# Side-chain substitutions in a minibinder against a Nitrososphaerota response regulator

## The starting design and its footprint

The starting design was a 64-residue minibinder that laid two helices against its target, a response regulator from Nitrososphaerota. The target sequence may represent only one domain of that protein. Nothing was measured experimentally: all structures and effects on binding were predicted by computation.

Target sequence: MATANKIRVLIIDDNEDVTEAVSDYIESIGDSCTSVNDGKQGLEVIKKEGHNYDAIILDLAMPDFSGYQVLESLKNQGLIEPNNIIIFTASSILDKDVQELMLIGIKTILPKPLSLEHLDETINRFRH

Starting binder sequence: SLRRFVFRLIKLRLREIADVLAEMERGGNPREALEEIRRILETFAADLRLVRARMEREERRRRQ

Predicted starting complex, target first:
């Protein structure tokens, strides 16, 4: 609907092909997407501006500063639940890791390869 | 735009397939590679159907 609220998404993934595709898709449906290709920079954006985003998509397997390290820092500061963090990860994630993610407050895990159906479902949760 | 997104989606899928091929060249398991390629192609096909349906819906709305 043309009058629905505009969803603001932050995506944190070191793979520029992923962030470019997701950003272009989200913008093509009338929403907004900011991309960050570095885990440490992504963490700083969440801490400073996380409240500006309706959804934050975070990749776990980034070099140098992983998504797990981002989550550990946010957990230690109580910033998991105030931010709507969606994990985007390889389909081979261990059940143990899924259980730990749910315990710290993660509500949604999206498998790779990226599915537009799942992306749409996730974004639409924040539309009225 | 949807045109730019379609280009980037194709690029992404080709990159993912190239990565599977590189793993096979390093001695990776062929059965696992076939399953991964199947997943990539199935997701790609589903995504393209969704985009095409959306483009057709938007064209009909413009004509009305």
């Amino acid at each position: 609907m043309a009058t629905a609220n505009k969803i603001r998404v932050l995506i944190i993934d070191d793979n520029e092909d992923v962030t470019e595709a997701v950003s272009d898709y989200i913008e093509s449906i009338g929403d907004s997407c900011t991309s960050v290709n570095d885990g440490k920079q992504g963490l700083e954006v969440i801490k400073k501006e996380g409240h500006n985003y309706d959804a934050i998509i975070l990749d776990l397997a980034m070099p140098d500063f992983s998504g797990y390290q981002v989550l550990e820092s946010l957990k230690n500061q109580g910033l998991i639940e105030p931010n709507n963090i969606i994990i985007f990860t390889a389909s081979s994630i261990l059940d143990k890791d899924v259980q730990e993610l749910m315990l710290i407050g993660i509500k949604t895990i999206l498998p790779k390869p990226l599915s537009l159906e799942h992306l749409d479902e996730t974004i639409n949760r924040f539309r009225h | 735009s949807l045109r730019r997104f379609v280009f980037r989606l194709i690029k992404l899928r080709l990159r993912e397939i190239a990565d599977v091929l590189a793993e096979m060249e390093r001695g990776g398991n062929p059965r696992e590679a076939l399953e991964e390629i199947r997943r990539i192609l199935e997701t790609f096909a589903a995504d393209l159907r969704l985009v095409r349906a959306r483009m057709e819906r938007e064209e009909r709305r413009r004509r009305q």

Helix 1 of the binder ran along an acidic, helical face of the target. Binder Arg4 formed a salt bridge with target Asp24, Arg8 paired with target Glu20 and Asp24, and Lys11 and Arg15 both paired with target Asp17. Among these charges, binder Phe5 and Leu12 supplied nonpolar contact. Helix 2 crossed a target loop and the helix following it, with binder Thr43, Asp47 and Leu50 lying along the stretch from Pro113 to Leu116, while binder Arg54 reached target Ser28 and Ile29.

In each round, a script made one substitution in the best design so far, termed the baseline, and the variant was compared with that design.

## The surface around target Leu116 and the rest of helix 2

In round 1, predicted affinity for the target rose with Phe5Val relative to the starting design. On helix 1, the phenylalanine had rested against target Ala21, Asp24, Tyr25 and Leu116, whereas valine touched only Asp24 and Tyr25. Elsewhere, binder Leu50 gained contact with target Tyr25, while Arg4 lost its packing against target Asp24 and Thr43 against target Pro113. The smaller side chain may have let the helices settle more comfortably around Tyr25. Val5 was carried forward.

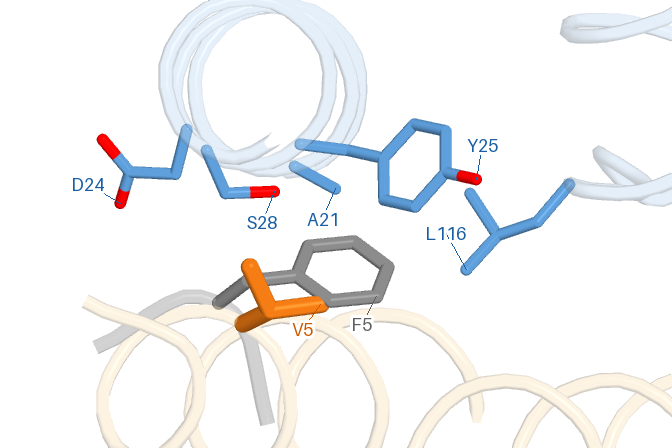
Phe5Val is shown with the old side chain in gray, the new one in orange, and target Ala21, Asp24, Tyr25, Ser28 and Leu116 in blue. Dashes in these pictures mark polar contacts in a single prediction; only those that persist from model to model count as bonds in the text.

Following Asp47Asn in round 2, the modelled complex was more stable. The aspartate on helix 2 had contacted target Ser115 and Leu116 and hydrogen-bonded to the Leu116 backbone. Asparagine kept the Leu116 interactions and also bonded to the backbone of target Leu114, a role that binder Arg13 gave up. Binder Arg4, Arg15 and Thr43 gained packing against target Asp24, Asp17 and Pro113, respectively. An amide can both donate and accept hydrogen bonds, which probably suited this exposed backbone better than a carboxylate that can only accept them. Asn47 joined the baseline.

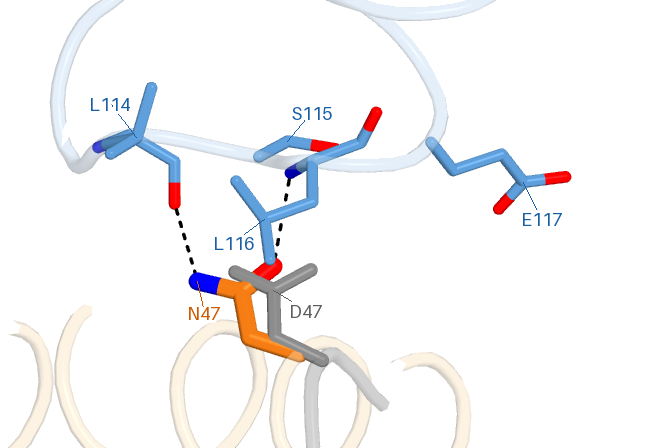
Asp47Asn is shown beside target Leu114, Ser115, Leu116 and Glu117.

With Leu34Val in place in round 3, the binder matched the baseline in predicted binding. Neither side chain made lasting contact with the target from this part of helix 2, so the modest loss of bulk apparently mattered little. Leu34 was retained.

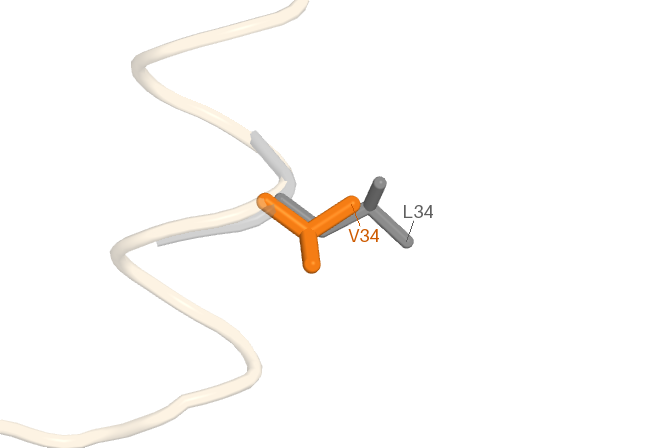
Leu34Val is shown with no target residue near enough to be drawn.

## Helix 1, between the acidic face and the target loop

Round 4 indicated that Arg15Ile would probably compromise binding. Binder Arg15 had lain against target Asp17, formed a salt bridge with it and hydrogen-bonded to target Asn15. Isoleucine still touched Asp17 but could make neither polar interaction. Setting a branched, nonpolar group against a carboxylate may have been costly, because it can displace water without offering a hydrogen bond in return. The substitution was discarded.

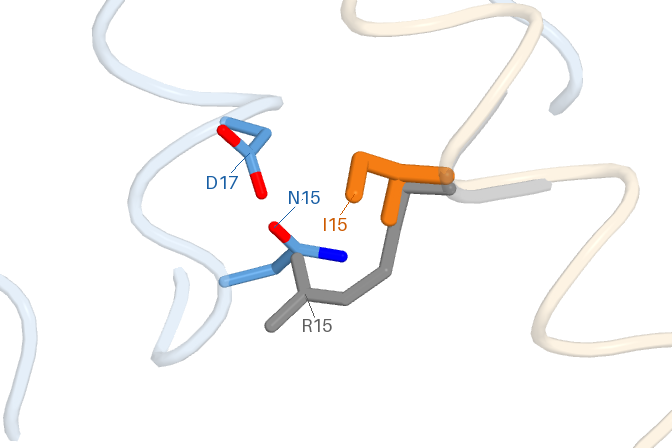
Arg15Ile is shown beside target Asn15 and Asp17.

For the Arg15Glu variant of round 5, computed affinity fell relative to the baseline. Glutamate preserved the hydrogen bond to target Asn15, but it replaced the salt bridge with a negative charge close to target Asp17. Repulsion between the carboxylates was the likely cause, and the binder kept Arg15.

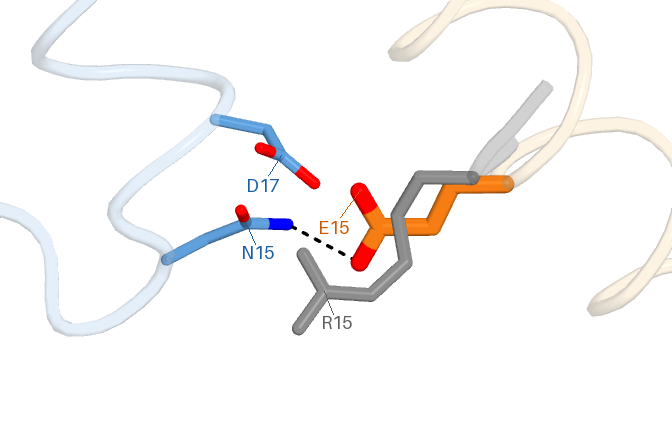
Arg15Glu is shown beside target Asn15 and Asp17.

Following Leu9Tyr in round 6, the complex was predicted to be far less stable. Binder Leu9 had made a hydrophobic contact with target Leu116. The tyrosine variant could not be placed reliably on the target, so there were no new contacts to examine. One possibility was that a larger, rigid ring with a polar tip did not fit the space that leucine occupied. Leu9 was kept.

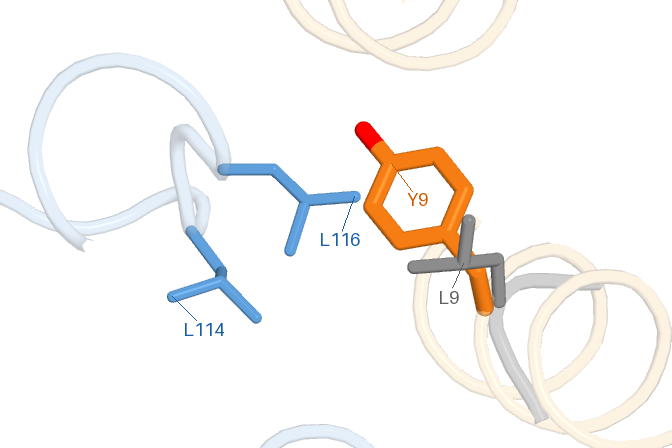
Leu9Tyr is shown with target Leu114 and Leu116.

With Arg13His in place in round 7, the binder was predicted to outperform the baseline. By this stage Arg13 only grazed target Pro113, and histidine made similarly faint contact with Pro113 and Leu114. Binder Arg15 meanwhile lost its hydrogen bond to target Asn15 and its packing against Asp17, although its salt bridge remained. These contacts did not explain the gain. His13 was carried forward alongside Val5 and Asn47.

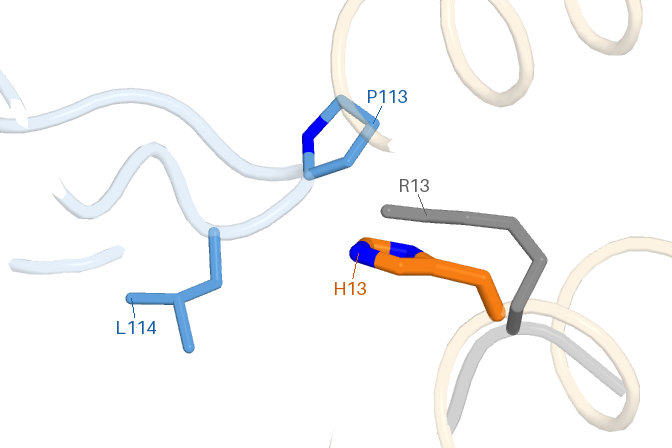
Arg13His is shown near target Pro113 and Leu114.

Round 8 suggested that binding would probably be weakened by Arg8Ile. Like the arginine, isoleucine lay against target Glu20, Ala21 and Asp24, but the salt bridges from this position to Glu20 and Asp24 were gone. Binder Arg4 picked up a salt bridge to Glu20, and binder Leu9 lost contact with target Leu116. Covering the same patch was apparently no substitute for pairing with its charges, even with help from a neighboring arginine. The baseline kept Arg8.

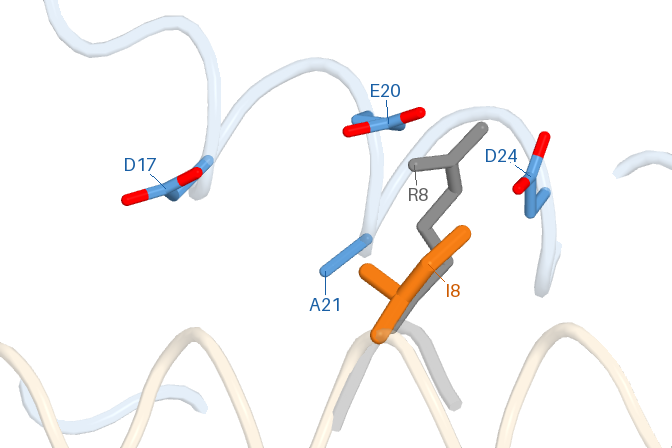
Arg8Ile is shown with target Asp17, Glu20, Ala21 and Asp24.

For the Leu12Glu variant of round 9, predicted affinity fell far below that of the baseline. Binder Leu12 had nestled against target Asp17, Val18 and Leu114. Glutamate contacted Val18, Pro113 and Leu114 and hydrogen-bonded to the Leu114 backbone. Binder Arg8 gained packing and a salt bridge with target Asp17 but lost its packing against Asp24, and binder Leu9 reached target Leu114. The cost of burying a charge among nonpolar side chains probably outweighed all of these new interactions, and Leu12 was retained.

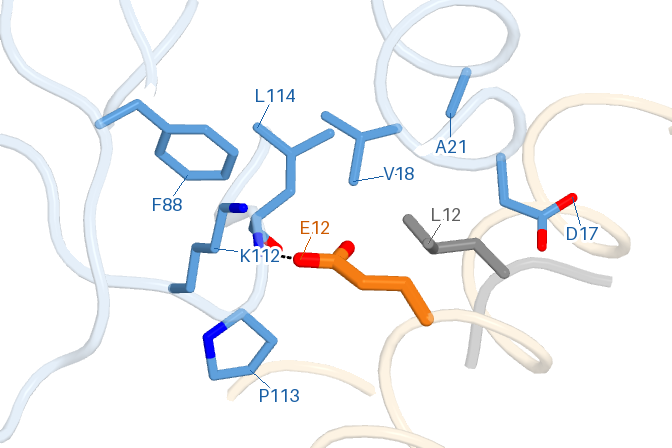
Leu12Glu is shown among target Asp17, Val18, Ala21, Phe88, Lys112, Pro113 and Leu114.

## Polar positions on both helices

Following Arg54Phe in round 10, the modelled complex was less stable. In the baseline, Arg54 on helix 2 lay against target Tyr25 and Ile29, hydrogen-bonded to Tyr25 and formed a salt bridge with target Asp120. Phenylalanine kept only the Ile29 contact. The site appeared to use both parts of arginine, its aliphatic stem for packing and its charged tip for polar bonds, and a phenyl ring could offer only the former. Arg54 stayed.

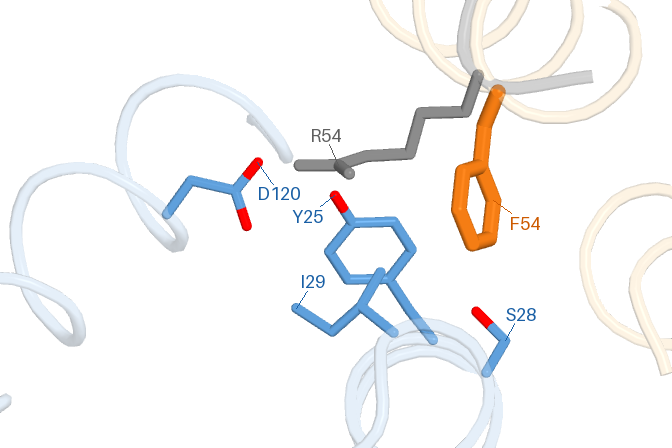
Arg54Phe is shown with target Tyr25, Ser28, Ile29 and Asp120.

With Asp19Arg in place in round 11, the binder was about equal to the baseline in computed binding. Neither residue at this helix 1 position engaged the target consistently. Added positive charge thus seemed of little use away from the acidic partners, and the substitution was not adopted.

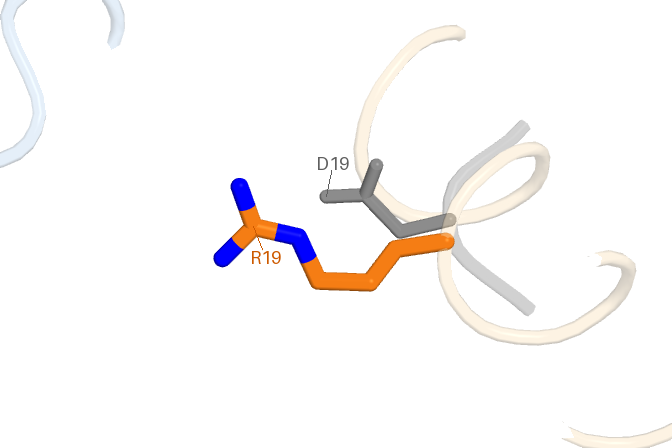
Asp19Arg is shown with no target residue within drawing range.

Round 12 indicated that Asn47Gln would probably compromise binding severely. Binder Asn47 had bonded to the backbone of target Leu114 and Leu116 while resting against Leu116, but the glutamine variant yielded no dependable bound arrangement. Glutamine carries the same amide on a chain longer by one methylene group. Because the shorter aspartate and asparagine had both been accommodated, the result suggested that reach mattered here as well as hydrogen-bonding chemistry. Asn47 was kept.

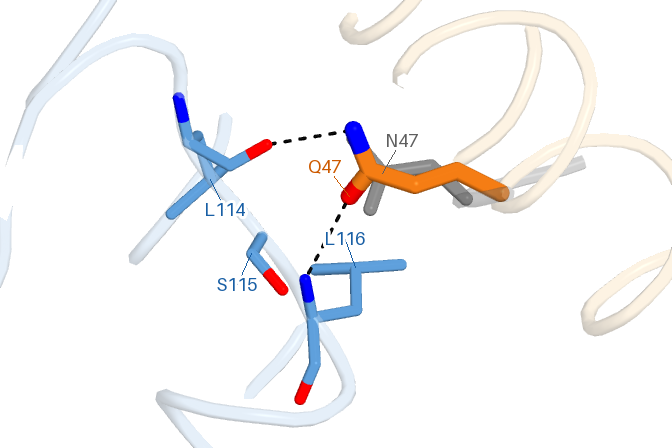
Asn47Gln is shown with target Leu114, Ser115 and Leu116.

For the Arg15Gly variant of round 13, predicted affinity stayed about level. Glycine gave up the salt bridge to target Asp17 and made no persistent contact of its own, so that bridge appeared dispensable. The earlier losses with isoleucine and glutamate may therefore have reflected what they placed beside Asp17 more than the removal of arginine. Those rounds, however, had used an earlier baseline in which Arg15 was more extensively engaged. The arginine remained.

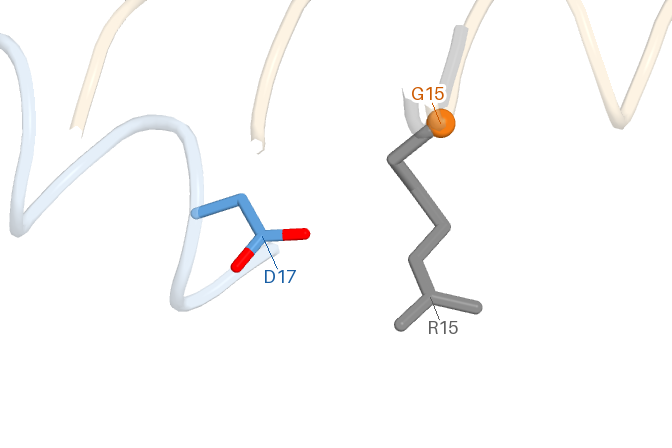
Arg15Gly is shown beside target Asp17.

## Helix 2 and the surroundings of target Pro113

Following Glu58Arg in round 14, the complex was predicted to be about equally stable. The glutamate, late in helix 2, had no regular partner on the target, whereas arginine reached the backbone of target Ser28 with a hydrogen bond. Such a peripheral bond may have gained little over bonding to water. The baseline was unchanged.

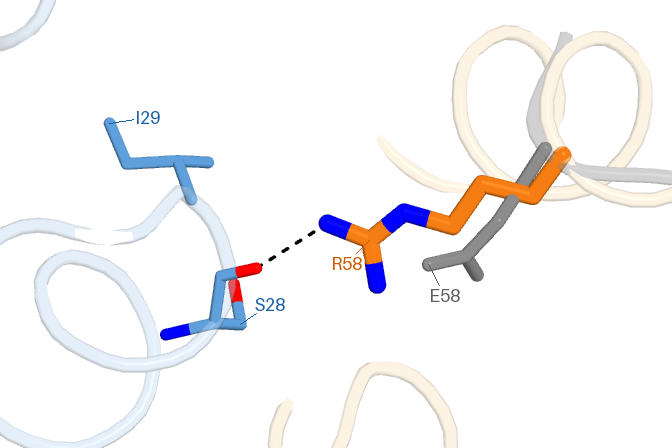
Glu58Arg is shown near target Ser28 and Ile29.

With Ala53Gly in place in round 15, the modelled binder performed on a par with the baseline. Neither residue at this helix 2 position maintained contact with the target. Glycine generally destabilizes helices, but no clear penalty emerged here. Ala53 was retained.

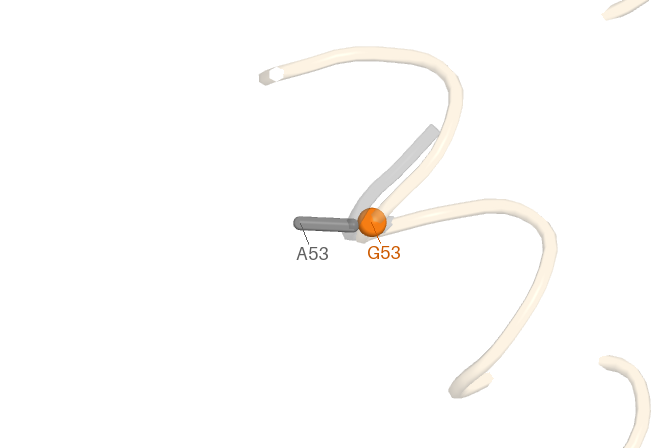
Ala53Gly is shown without target residues, none being close enough to draw.

According to round 16, His13Glu would probably leave binding essentially untouched. Glutamate on helix 1 lost the histidine's glancing contact with target Pro113 and Leu114, while binder Arg15 regained its hydrogen bond to target Asn15. Since these dissimilar residues fared alike, the gain in round 7 may have come from removing arginine more than from any property of histidine. His13 stayed in the baseline.

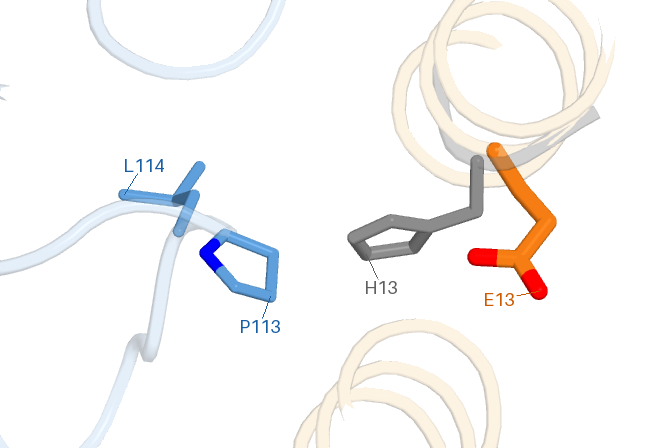
His13Glu is shown near target Pro113 and Leu114.

For the Arg39Met variant of round 17, computed affinity was roughly unchanged. The arginine on helix 2 had only brushed target Ser91 and Pro113, and methionine settled against Pro113. This nonpolar pairing was chemically reasonable but apparently added too little to matter, and it was not carried forward.

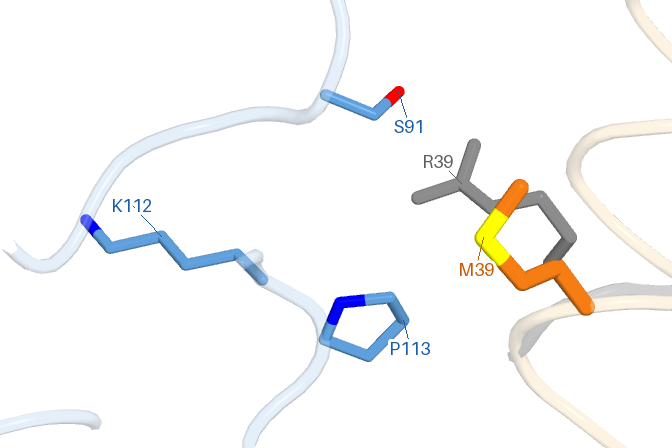
Arg39Met is shown with target Ser91, Lys112 and Pro113.

Following Thr43Tyr in round 18, the predicted stability of the complex remained about the same. Both side chains lay against Pro113 and Ser115 of the target loop. This helix 2 position seemed to have room for an aromatic ring without rewarding it, and Thr43 was kept.

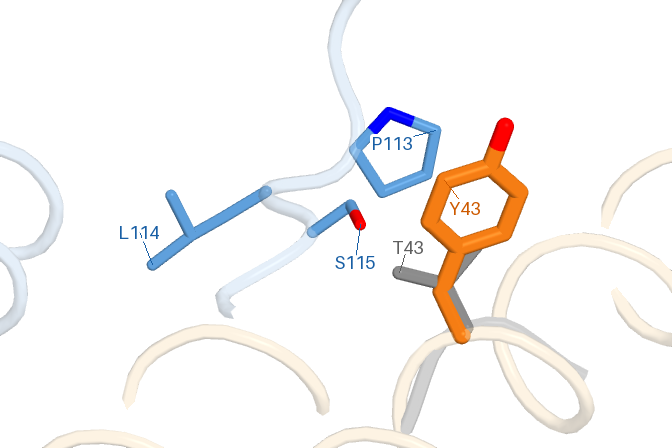
Thr43Tyr is shown beside target Pro113, Leu114 and Ser115.

## The interface as a whole

The best design combined Phe5Val, Arg13His and Asp47Asn, and it was predicted to bind far better than the starting design. Its interface was modelled with confidence.

Final binder sequence: SLRRVVFRLIKLHLREIADVLAEMERGGNPREALEEIRRILETFAANLRLVRARMEREERRRRQ

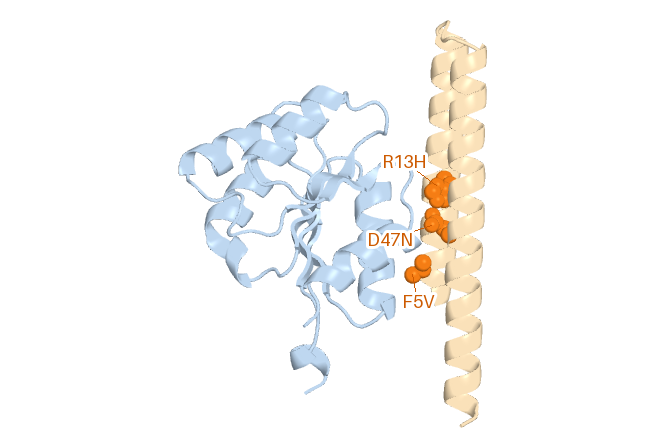
The whole final complex is shown with the target in pale blue, the binder in pale orange, and the side chains changed by Phe5Val, Arg13His and Asp47Asn as orange spheres.

On helix 1, the predictions favored aliphatic side chains of moderate size bordered by positive charge. Valine was preferred to phenylalanine at binder position 5, beside target Tyr25. Leucine suited position 9, against target Leu116, and position 12, against target Val18 and Leu114. Arginine was favored at position 8, where it paired with target Glu20 and Asp24. At position 13, histidine was preferred to arginine, and glutamate did about as well as histidine.

On helix 2, the predictions favored the short amide of Asn47 for bonding to the backbone of target Leu114 and Leu116, and Arg54 for joining target Tyr25, Ile29 and Asp120. Binder Leu50 also belonged to the interface, as did Arg4 and Lys11 on helix 1, but none of these was varied. The substitutions tried at binder positions 19, 34, 39, 43, 53 and 58 made little difference, even where they added a contact.

The predictions argued most strongly against a bulky tyrosine at binder position 9, a carboxylate at position 12 and a longer amide at position 47. They also disfavored nonpolar replacements for Arg8 or Arg54, and isoleucine or glutamate at binder position 15, next to target Asp17.